# Nanobody mutations against a Flavobacteriales DUF3781 protein

The target was a DUF3781 domain-containing protein from Flavobacteriales.

Target sequence: MKNYKKELIDKIGYTELVYGRIKKKLTLDFTNDKIEELILAIISETDEHDFIKTGKNIYITDNIRNIRLTINSYTNRIITADKLNKIKNAKNKQIS

Starting nanobody, numbered sequentially along the chain: QVQLQESGGGLVQPGGSLRLSCTASESILLAKSMGWYRQISGKERELVARIRISSNSTDYSDSVKGRFTITRDNTKNTVYLQMNSLKRGDTAVYYCNAQGFRSRKLVDIWGQGTQVTVSS

A model of the two together, with the target as the first chain:
């Protein structure tokens, strides 16, 4: 297999706790299934060469959705998801 | 189940314009992409325009480039197809499509379609 993204889509795992963490951090009122659909959409649309590996972690950034995913590369489990800083939506910062 | 509802079709003269709308029953941020296909009578359904949600990158069929524009409004869960300089060959049923994941498999979700008829 030459495409880690495809492997990740097939094998990404969720602990029970991570759904609540993601809903809270992203301020989402989604079912667990919708959380998974969102995560897979982000992974699928991000070019694999834009994945950032740091230690055991992989970071996948979606600027349009304003979300960064953190995934453990050894277990393929999602650790968390975070909103990006408002600077990537910089129009609001430039109003003065 | 996500549902897609098209509107904005109708009868228009050659050279005219129409704007199609497709409203999703849930956030379009859940989708990988959204788009428009059309089916000309007696032919297979074909891509017209697609927008990728993560990048806003768009694809158009060659037959509509420069005339049609796809846009989206996340707050209304809606995608639009602005259709300018319409030709008789654009007569078709236009279908909204959303592509996203269910049970880890990429699937297509379709609207019921809206008729566009270009005729004098």
């Amino acid at each position: 297999m030459k495409n880690y993204k495809k492997e990740l889509i097939d094998k990404i795992g969720y602990t029970e706790l991570v759904y609540g963490r993601i809903k809270k951090k992203l301020t989402l009122d989604f079912t667990n299934d919708k959380i998974e659909e969102l995560i897979l959409a982000i992974i699928s649309e991000t070019d694999e060469h834009d994945f950032i590996k740091t230690g055991k972690n992989i970071y996948i950034t979606d600027n349009i959705r304003n979300i960064r995913l953190t995934i453990n590369s050894y277990t393929n489990r999602i650790i968390t998801a975070d909103k990006l800083n408002k600077i990537k939506n910089a129009k609001n910062k430039q109003i003065s | 189940q996500v549902q897609l509802q098209e509107s904005g079709g109708g009868l228009v003269q050659p050279g005219g314009s129409l704007r199609l709308s497709c409203t999703a029953s849930e956030s379009i941020l859940l989708a990988k992409s959204m788009g428009w296909y059309r089916q000309i009578s007696g032919k297979e359904r074909e891509l017209v325009a697609r927008i990728r949600i993560s990048s806003n990158s768009t694809d158009y069929s060659d037959s509509v480039k420069g005339r049609f524009t796809i846009t989206r409004d996340n707050t209304k869960n809606t995608v639009y197809l602005q259709m300018n300089s319409l030709k008789r060959g654009d007569t078709a049923v236009y279908y909204c499509n959303a592509q996203g994941f269910r049970s880890r498999k990429l699937v297509d979700i379709w609207g019921q379609g809206t008729q566009v008829t270009v005729s004098s």

All structures and outcomes here are model predictions, and none was checked in the lab.

## CDR2, CDR1 and the patch around target E45 and R65

S54G raised predicted affinity over the starting design. In the binder's CDR2, S54 had rested against target E45 and hydrogen-bonded to D62 and R65. Glycine traded those contacts for a backbone hydrogen bond to E45, perhaps because a more flexible loop settled there more easily. This variant became the reference, the design to build on and compare against.

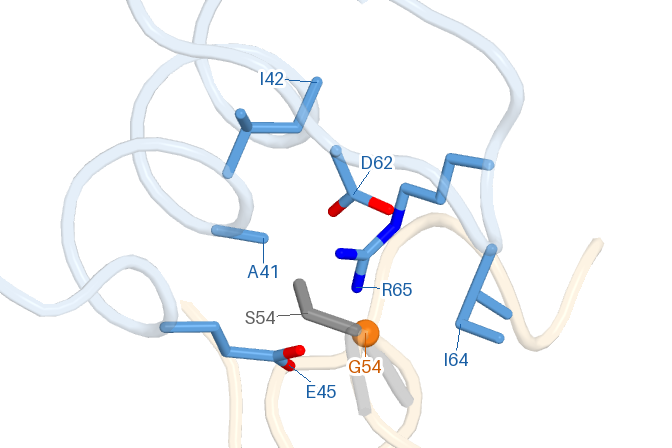
S54G near target E45, D62 and R65, with the old side chain gray, the new one orange and target residues blue. Dashes in these pictures mark polar contacts in a single prediction; a bond that most other predictions lack is treated as absent in the text.

S55T, next door, scored level with the reference and was not kept. Serine and threonine both only grazed target E45 and I64, so the extra methyl group apparently had little to do.

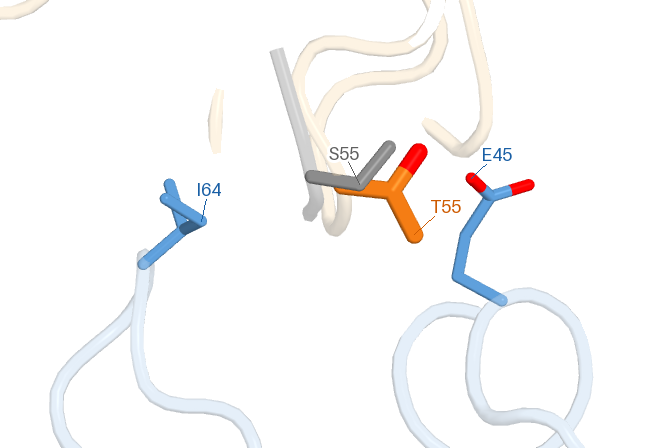
S55T beside target E45 and I64.

K32R/G54S/S55D was predicted to impair binding. In CDR1, R32 stayed against target E45 but lost the lysine's contact with S44, including a hydrogen bond. S54 recovered its old contacts at the expense of the backbone bond to E45, and D55 merely brushed I64. Undoing the glycine probably contributed, and an aspartate near the acidic E45 may have too.

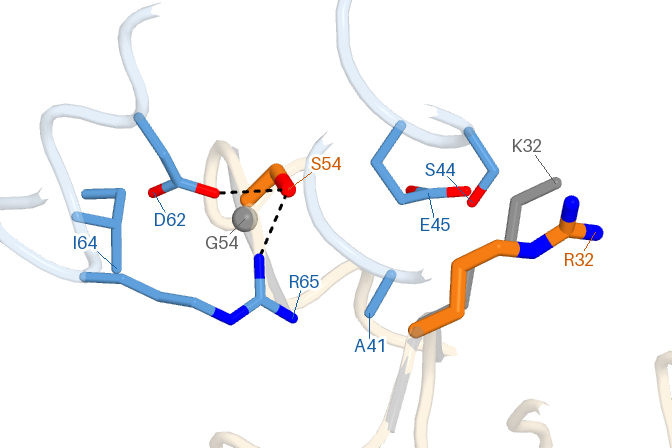
G54S and K32R with target S44, E45, D62 and R65.

With L29M/I53L/S55A, predicted affinity held steady, so the reference stayed. In CDR1, M29 lay against target R65 and bonded to it through the backbone, as leucine had. L53 loosened its contact with R65, and A55 remained peripheral. Binder N56 gained contact with I64 while G54 lost its bond to E45, changes that may have offset each other.

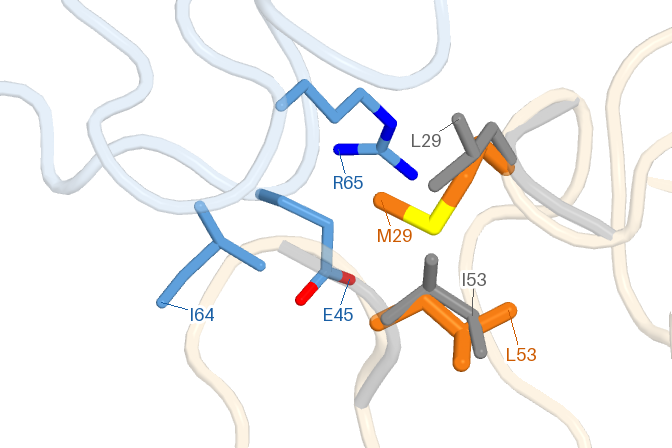
L29M and I53L near target E45, I64 and R65.

L29S alone scored below the reference. The backbone hydrogen bond to target R65 survived, but serine no longer lay against that residue. Arginine has a long nonpolar stem, and a larger side chain at binder position 29 seemed useful for covering it.

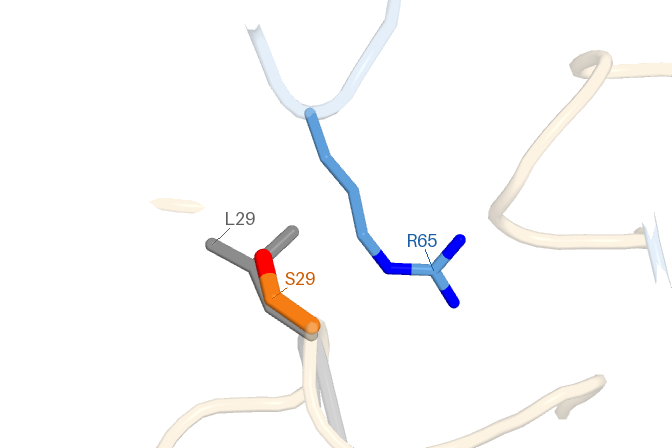
L29S next to target R65.

K32R/S55T/Q99R was expected to make little difference and was set aside. R32 again touched target E45 without holding S44, and T55 stayed at the margin. Neither glutamine nor arginine at CDR3 position 99 made a lasting target contact.

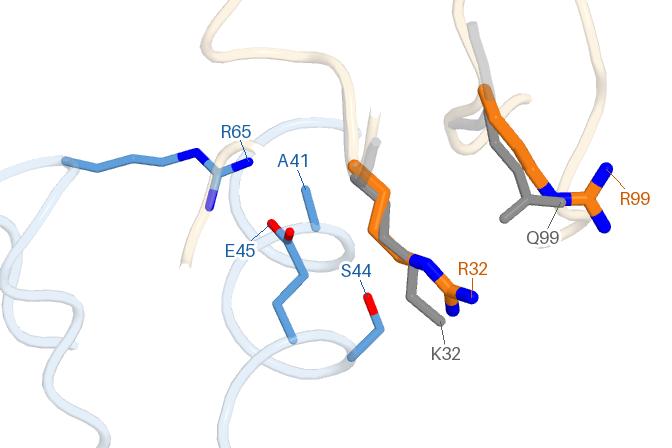
K32R and Q99R, shown with target S44, E45 and R65.

## CDR1 and CDR3 along the target's helices

E26D/N56P/F101L was far less likely to bind, by the model, which could not place it reliably on the target. In the reference, binder E26 formed a salt bridge with target K34, N56 skimmed I64, and CDR3's F101 nestled against I9, L40, A41 and S44. A shorter acid, a stiffer loop or the missing aromatic ring could each have been responsible.

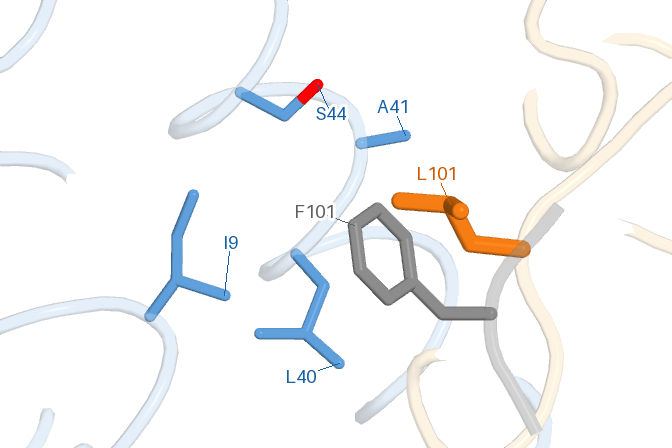
F101L with target I9, L40, A41 and S44.

A31F/S33A/G100K was predicted to improve binding and became the reference. Where glycine had made no steady contact, K100 in CDR3 formed a salt bridge with target E37, while binder R102 lost its contact there. F31 kept alanine's backbone bond to R65, and A33 gave up a faint touch on E45. The new charge pair was a plausible source of the gain, though no variant isolated it.

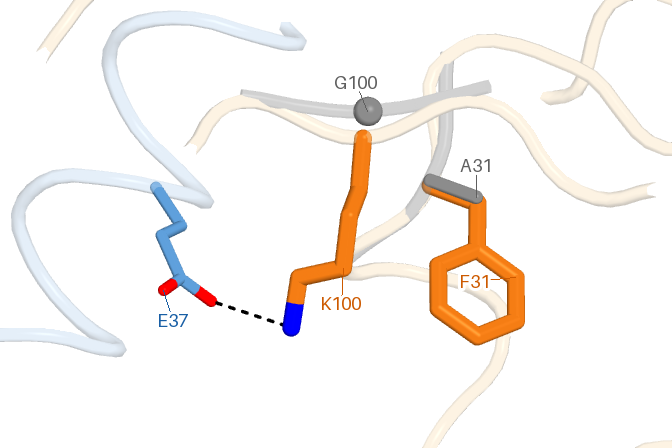
A31F and G100K, shown with target E37.

L30A/K32R/S55T left predicted affinity about where it was and was not carried forward. Binder L30 had sat against target F30, K34 and L38, whereas alanine touched K34, E37 and L38. Binder S27 picked up F30 and a backbone bond to K34, and E26 also leaned on K34, possibly compensating for the smaller side chain. R32 lacked the S44 contact, T55 remained marginal, and I53 lost a backbone bond to E45.

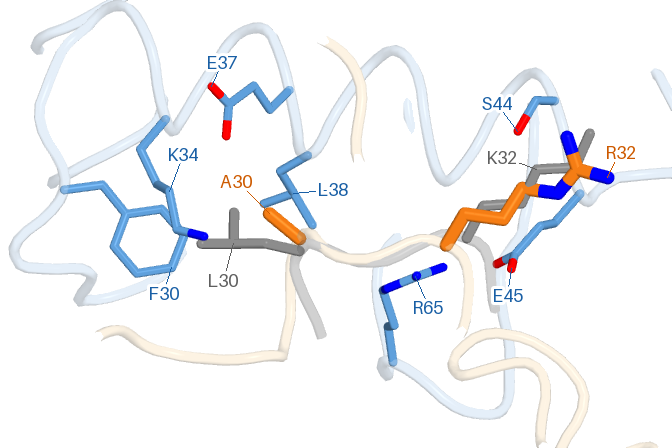
L30A and K32R with target F30, K34, L38, S44 and E45.

Predicted affinity fell sharply with F31L/K100H/R104E, for which no trustworthy bound structure emerged. In the reference, CDR3's R104 hydrogen-bonded to the backbone of target I9 and I12 and lay along D10, I12 and L40. Glutamate cannot donate those bonds and would bring a negative charge near D10. A mostly neutral H100 would also be a poor partner for target E37, so the loss could not be pinned on one mutation.

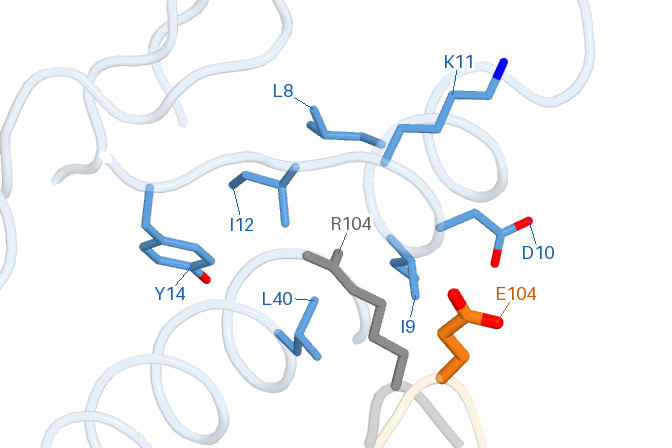
R104E, laid onto the earlier design's pose, near target I9, D10, I12 and L40.

S27G/S55V/R104K scored far below the reference. K104 kept the positive charge and bonded to the backbone of target D10 and I12, but of the arginine's packing partners it retained only L40. G27 lost a slight contact with target F30, V55 stayed peripheral, and binder I53 and G54 both lost their backbone bonds to E45. Charge alone may not have been enough at position 104, although the loosened CDR2 offered another explanation.

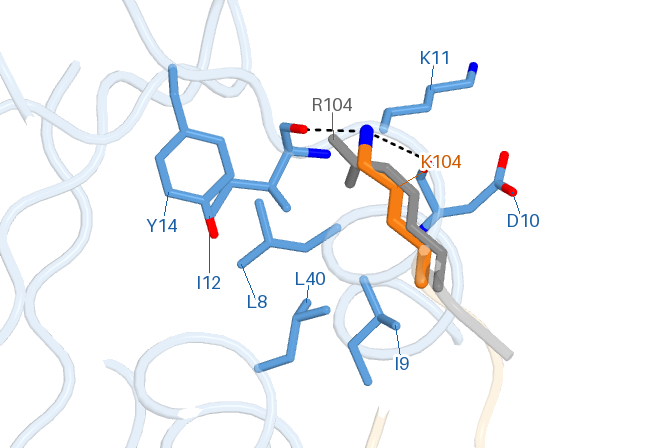
R104K near target D10, I12 and L40.

## The target's I64–R65 loop and the surface around S44

L29W/K32R/R52G scored above the reference and replaced it. W29 kept the backbone bond to target R65 and spread across both I64 and R65, a good use of a broad aromatic ring. R32 now held S44 and E45 just as lysine had. Position 52 hardly touched E45 before or after, but binder S55 came to rest against E45, with backbone and side-chain hydrogen bonds. The tryptophan, a more pliable CDR2 or both could have supplied the gain.

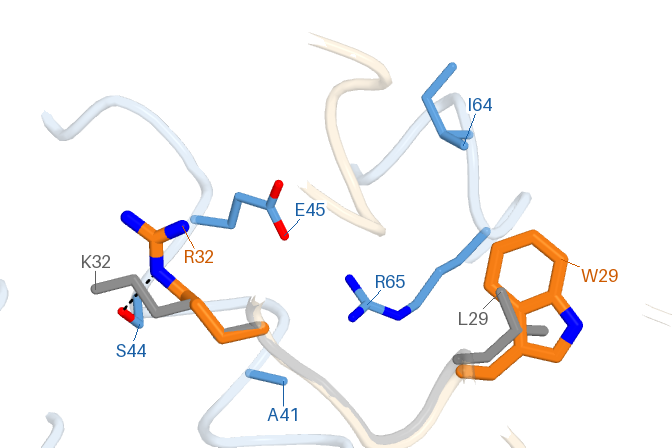
K32R and L29W with target S44, E45, I64 and R65.

L30A/R32K/S55V was expected to hurt badly. K32 matched the arginine's contacts, and A30 again exchanged target F30 for E37 as binder S27 bonded to K34. V55, which has no hydroxyl, lost the hydrogen bonds to E45, while binder I53 lost its own bond to E45 and W29 left I64. L30A had been tolerated in an earlier combination, making valine a reasonable suspect now that S55 was engaged.

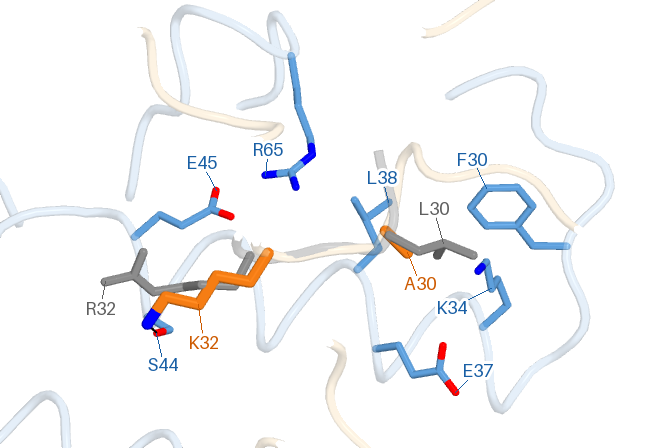
L30A and R32K near target F30, K34, L38, S44 and E45.

F101I on its own made predicted affinity fall steeply. Isoleucine still reached target I9 and L40, but not A41 or S44. Binder R32 and S55 also loosened their hold on S44 and E45, and closer contact between K100 and E37 did not make up for it. The site seemed to need the breadth of the phenyl ring as well as its hydrophobicity.

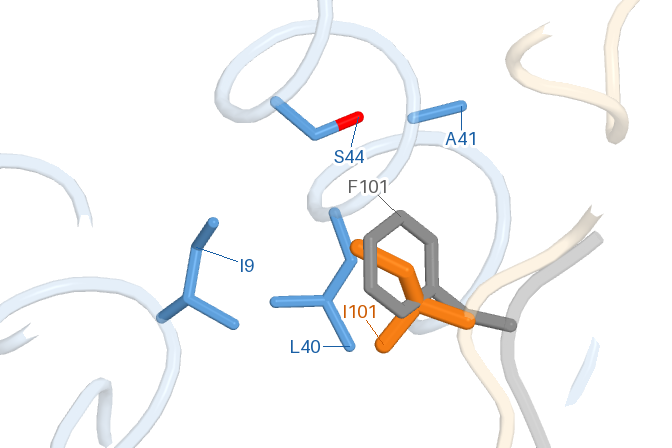
F101I with target I9, L40, A41 and S44.

The model rated R32Y less likely to bind. Tyrosine lay against target S44 and E45 but made no hydrogen bond to S44, and binder I53 and S55 lost contacts with R65 and E45, respectively. A flexible, positive side chain probably suited the neighborhood of the acidic E45 better than a rigid, neutral ring.

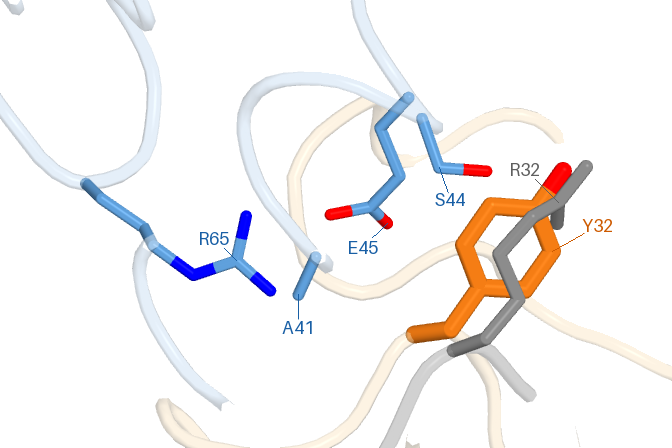
R32Y beside target S44 and E45.

W29L/G54S/S55T was predicted to impair binding severely. L29 kept only its backbone bond to target R65, and both it and binder N56 lost contact with I64. R104 also dropped a bond to the backbone of target D10. Yet T55 preserved the E45 contacts and S54 added hydrogen bonds to E45, D62 and R65. As at the start, serine's extra bonds did not come with a better prediction.

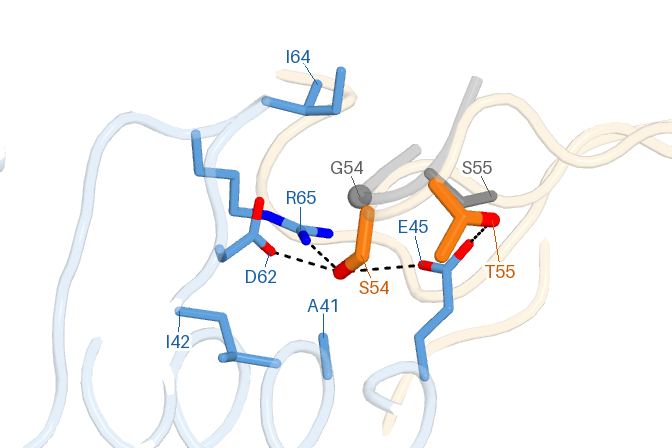
G54S and S55T near target E45, D62, I64 and R65.

With W29E/N56L/R104T, predicted affinity fell a long way. E29 gained a salt bridge with target R65 but gave up the tryptophan's cover of I64 and R65, while L56 touched I64 as asparagine had. The short T104 contacted I9 and D10 without any of the arginine's hydrogen bonds. The new charge pair apparently could not repay those losses.

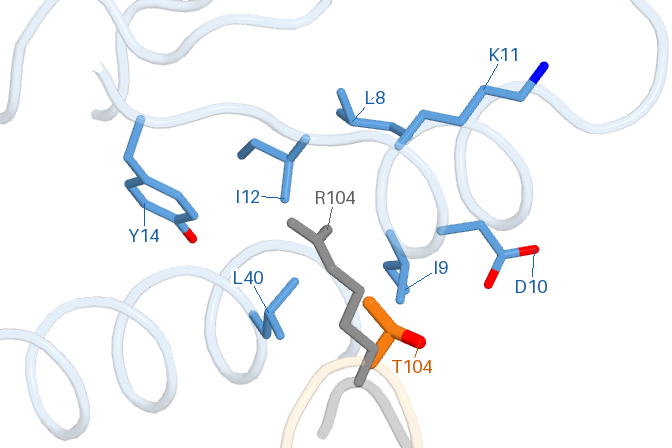
R104T near target I9, D10, I12 and L40.

F31Y/I53W/F101L also scored well below the reference. Y31 kept the backbone bond to target R65, and W53 made broader contact across E45, I64 and R65. However, L101 reached only L40, binder R32 let go of S44, and W29 shifted from I64 to L38 and I67. Given the result for F101I, losing the ring at position 101 was a likely contributor.

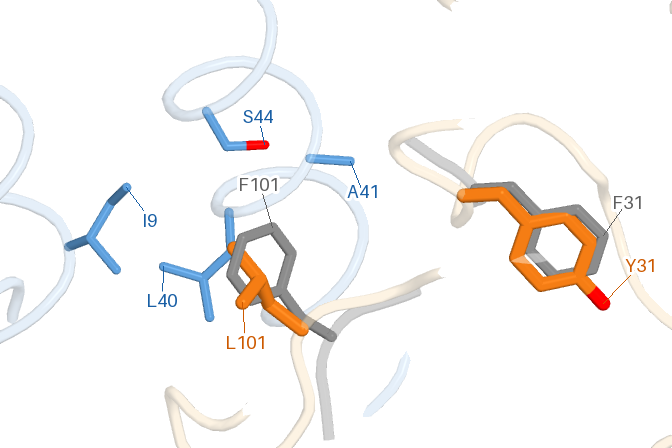
F101L and F31Y, shown with target I9, L40, A41 and S44.

## The whole interface

The best design carried L29W/A31F/K32R/S33A/R52G/S54G/G100K. It scored far above the starting nanobody, and its interface was predicted with confidence.

Final sequence: QVQLQESGGGLVQPGGSLRLSCTASESIWLFRAMGWYRQISGKERELVARIGIGSNSTDYSDSVKGRFTITRDNTKNTVYLQMNSLKRGDTAVYYCNAQKFRSRKLVDIWGQGTQVTVSS

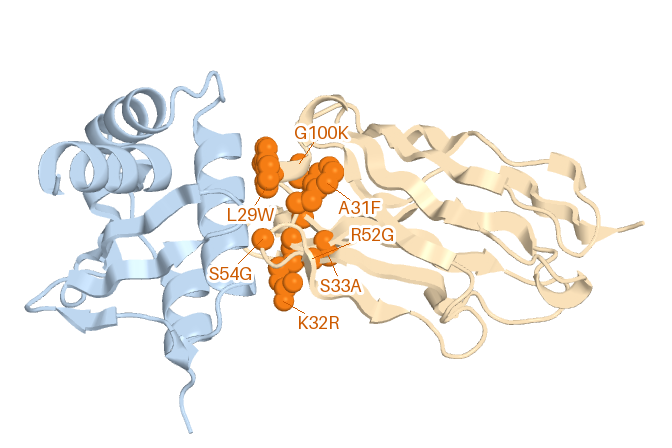
The final complex, with the target pale blue, the binder pale orange and side chains that differ from the start as orange spheres.

In CDR3, the predictions favored phenylalanine at binder position 101, spanning target I9, L40, A41 and S44. They also pointed to arginine at 104 for the target backbone at I9, D10 and I12, and lysine at 100 opposite E37, although those two positions were only ever changed alongside others.

In CDR1, the predictions favored a large nonpolar side chain at 29 against target R65, with tryptophan also reaching I64, and lysine or arginine at 32 beside S44 and E45. Positions 29 and 31 bonded to R65 through their backbones, while L30 covered target F30, K34 and L38. In CDR2, the preferred arrangement was glycine at 54 and a small hydroxyl side chain at 55, with the backbone of 53 to 55 hydrogen-bonded to target E45.

The clearest things to avoid, by the model, were isoleucine at 101, serine at 29 or 54, and tyrosine at 32. Leucine at 101, valine at 55 and every replacement of R104 appeared only in combinations that scored far lower, so they too looked risky.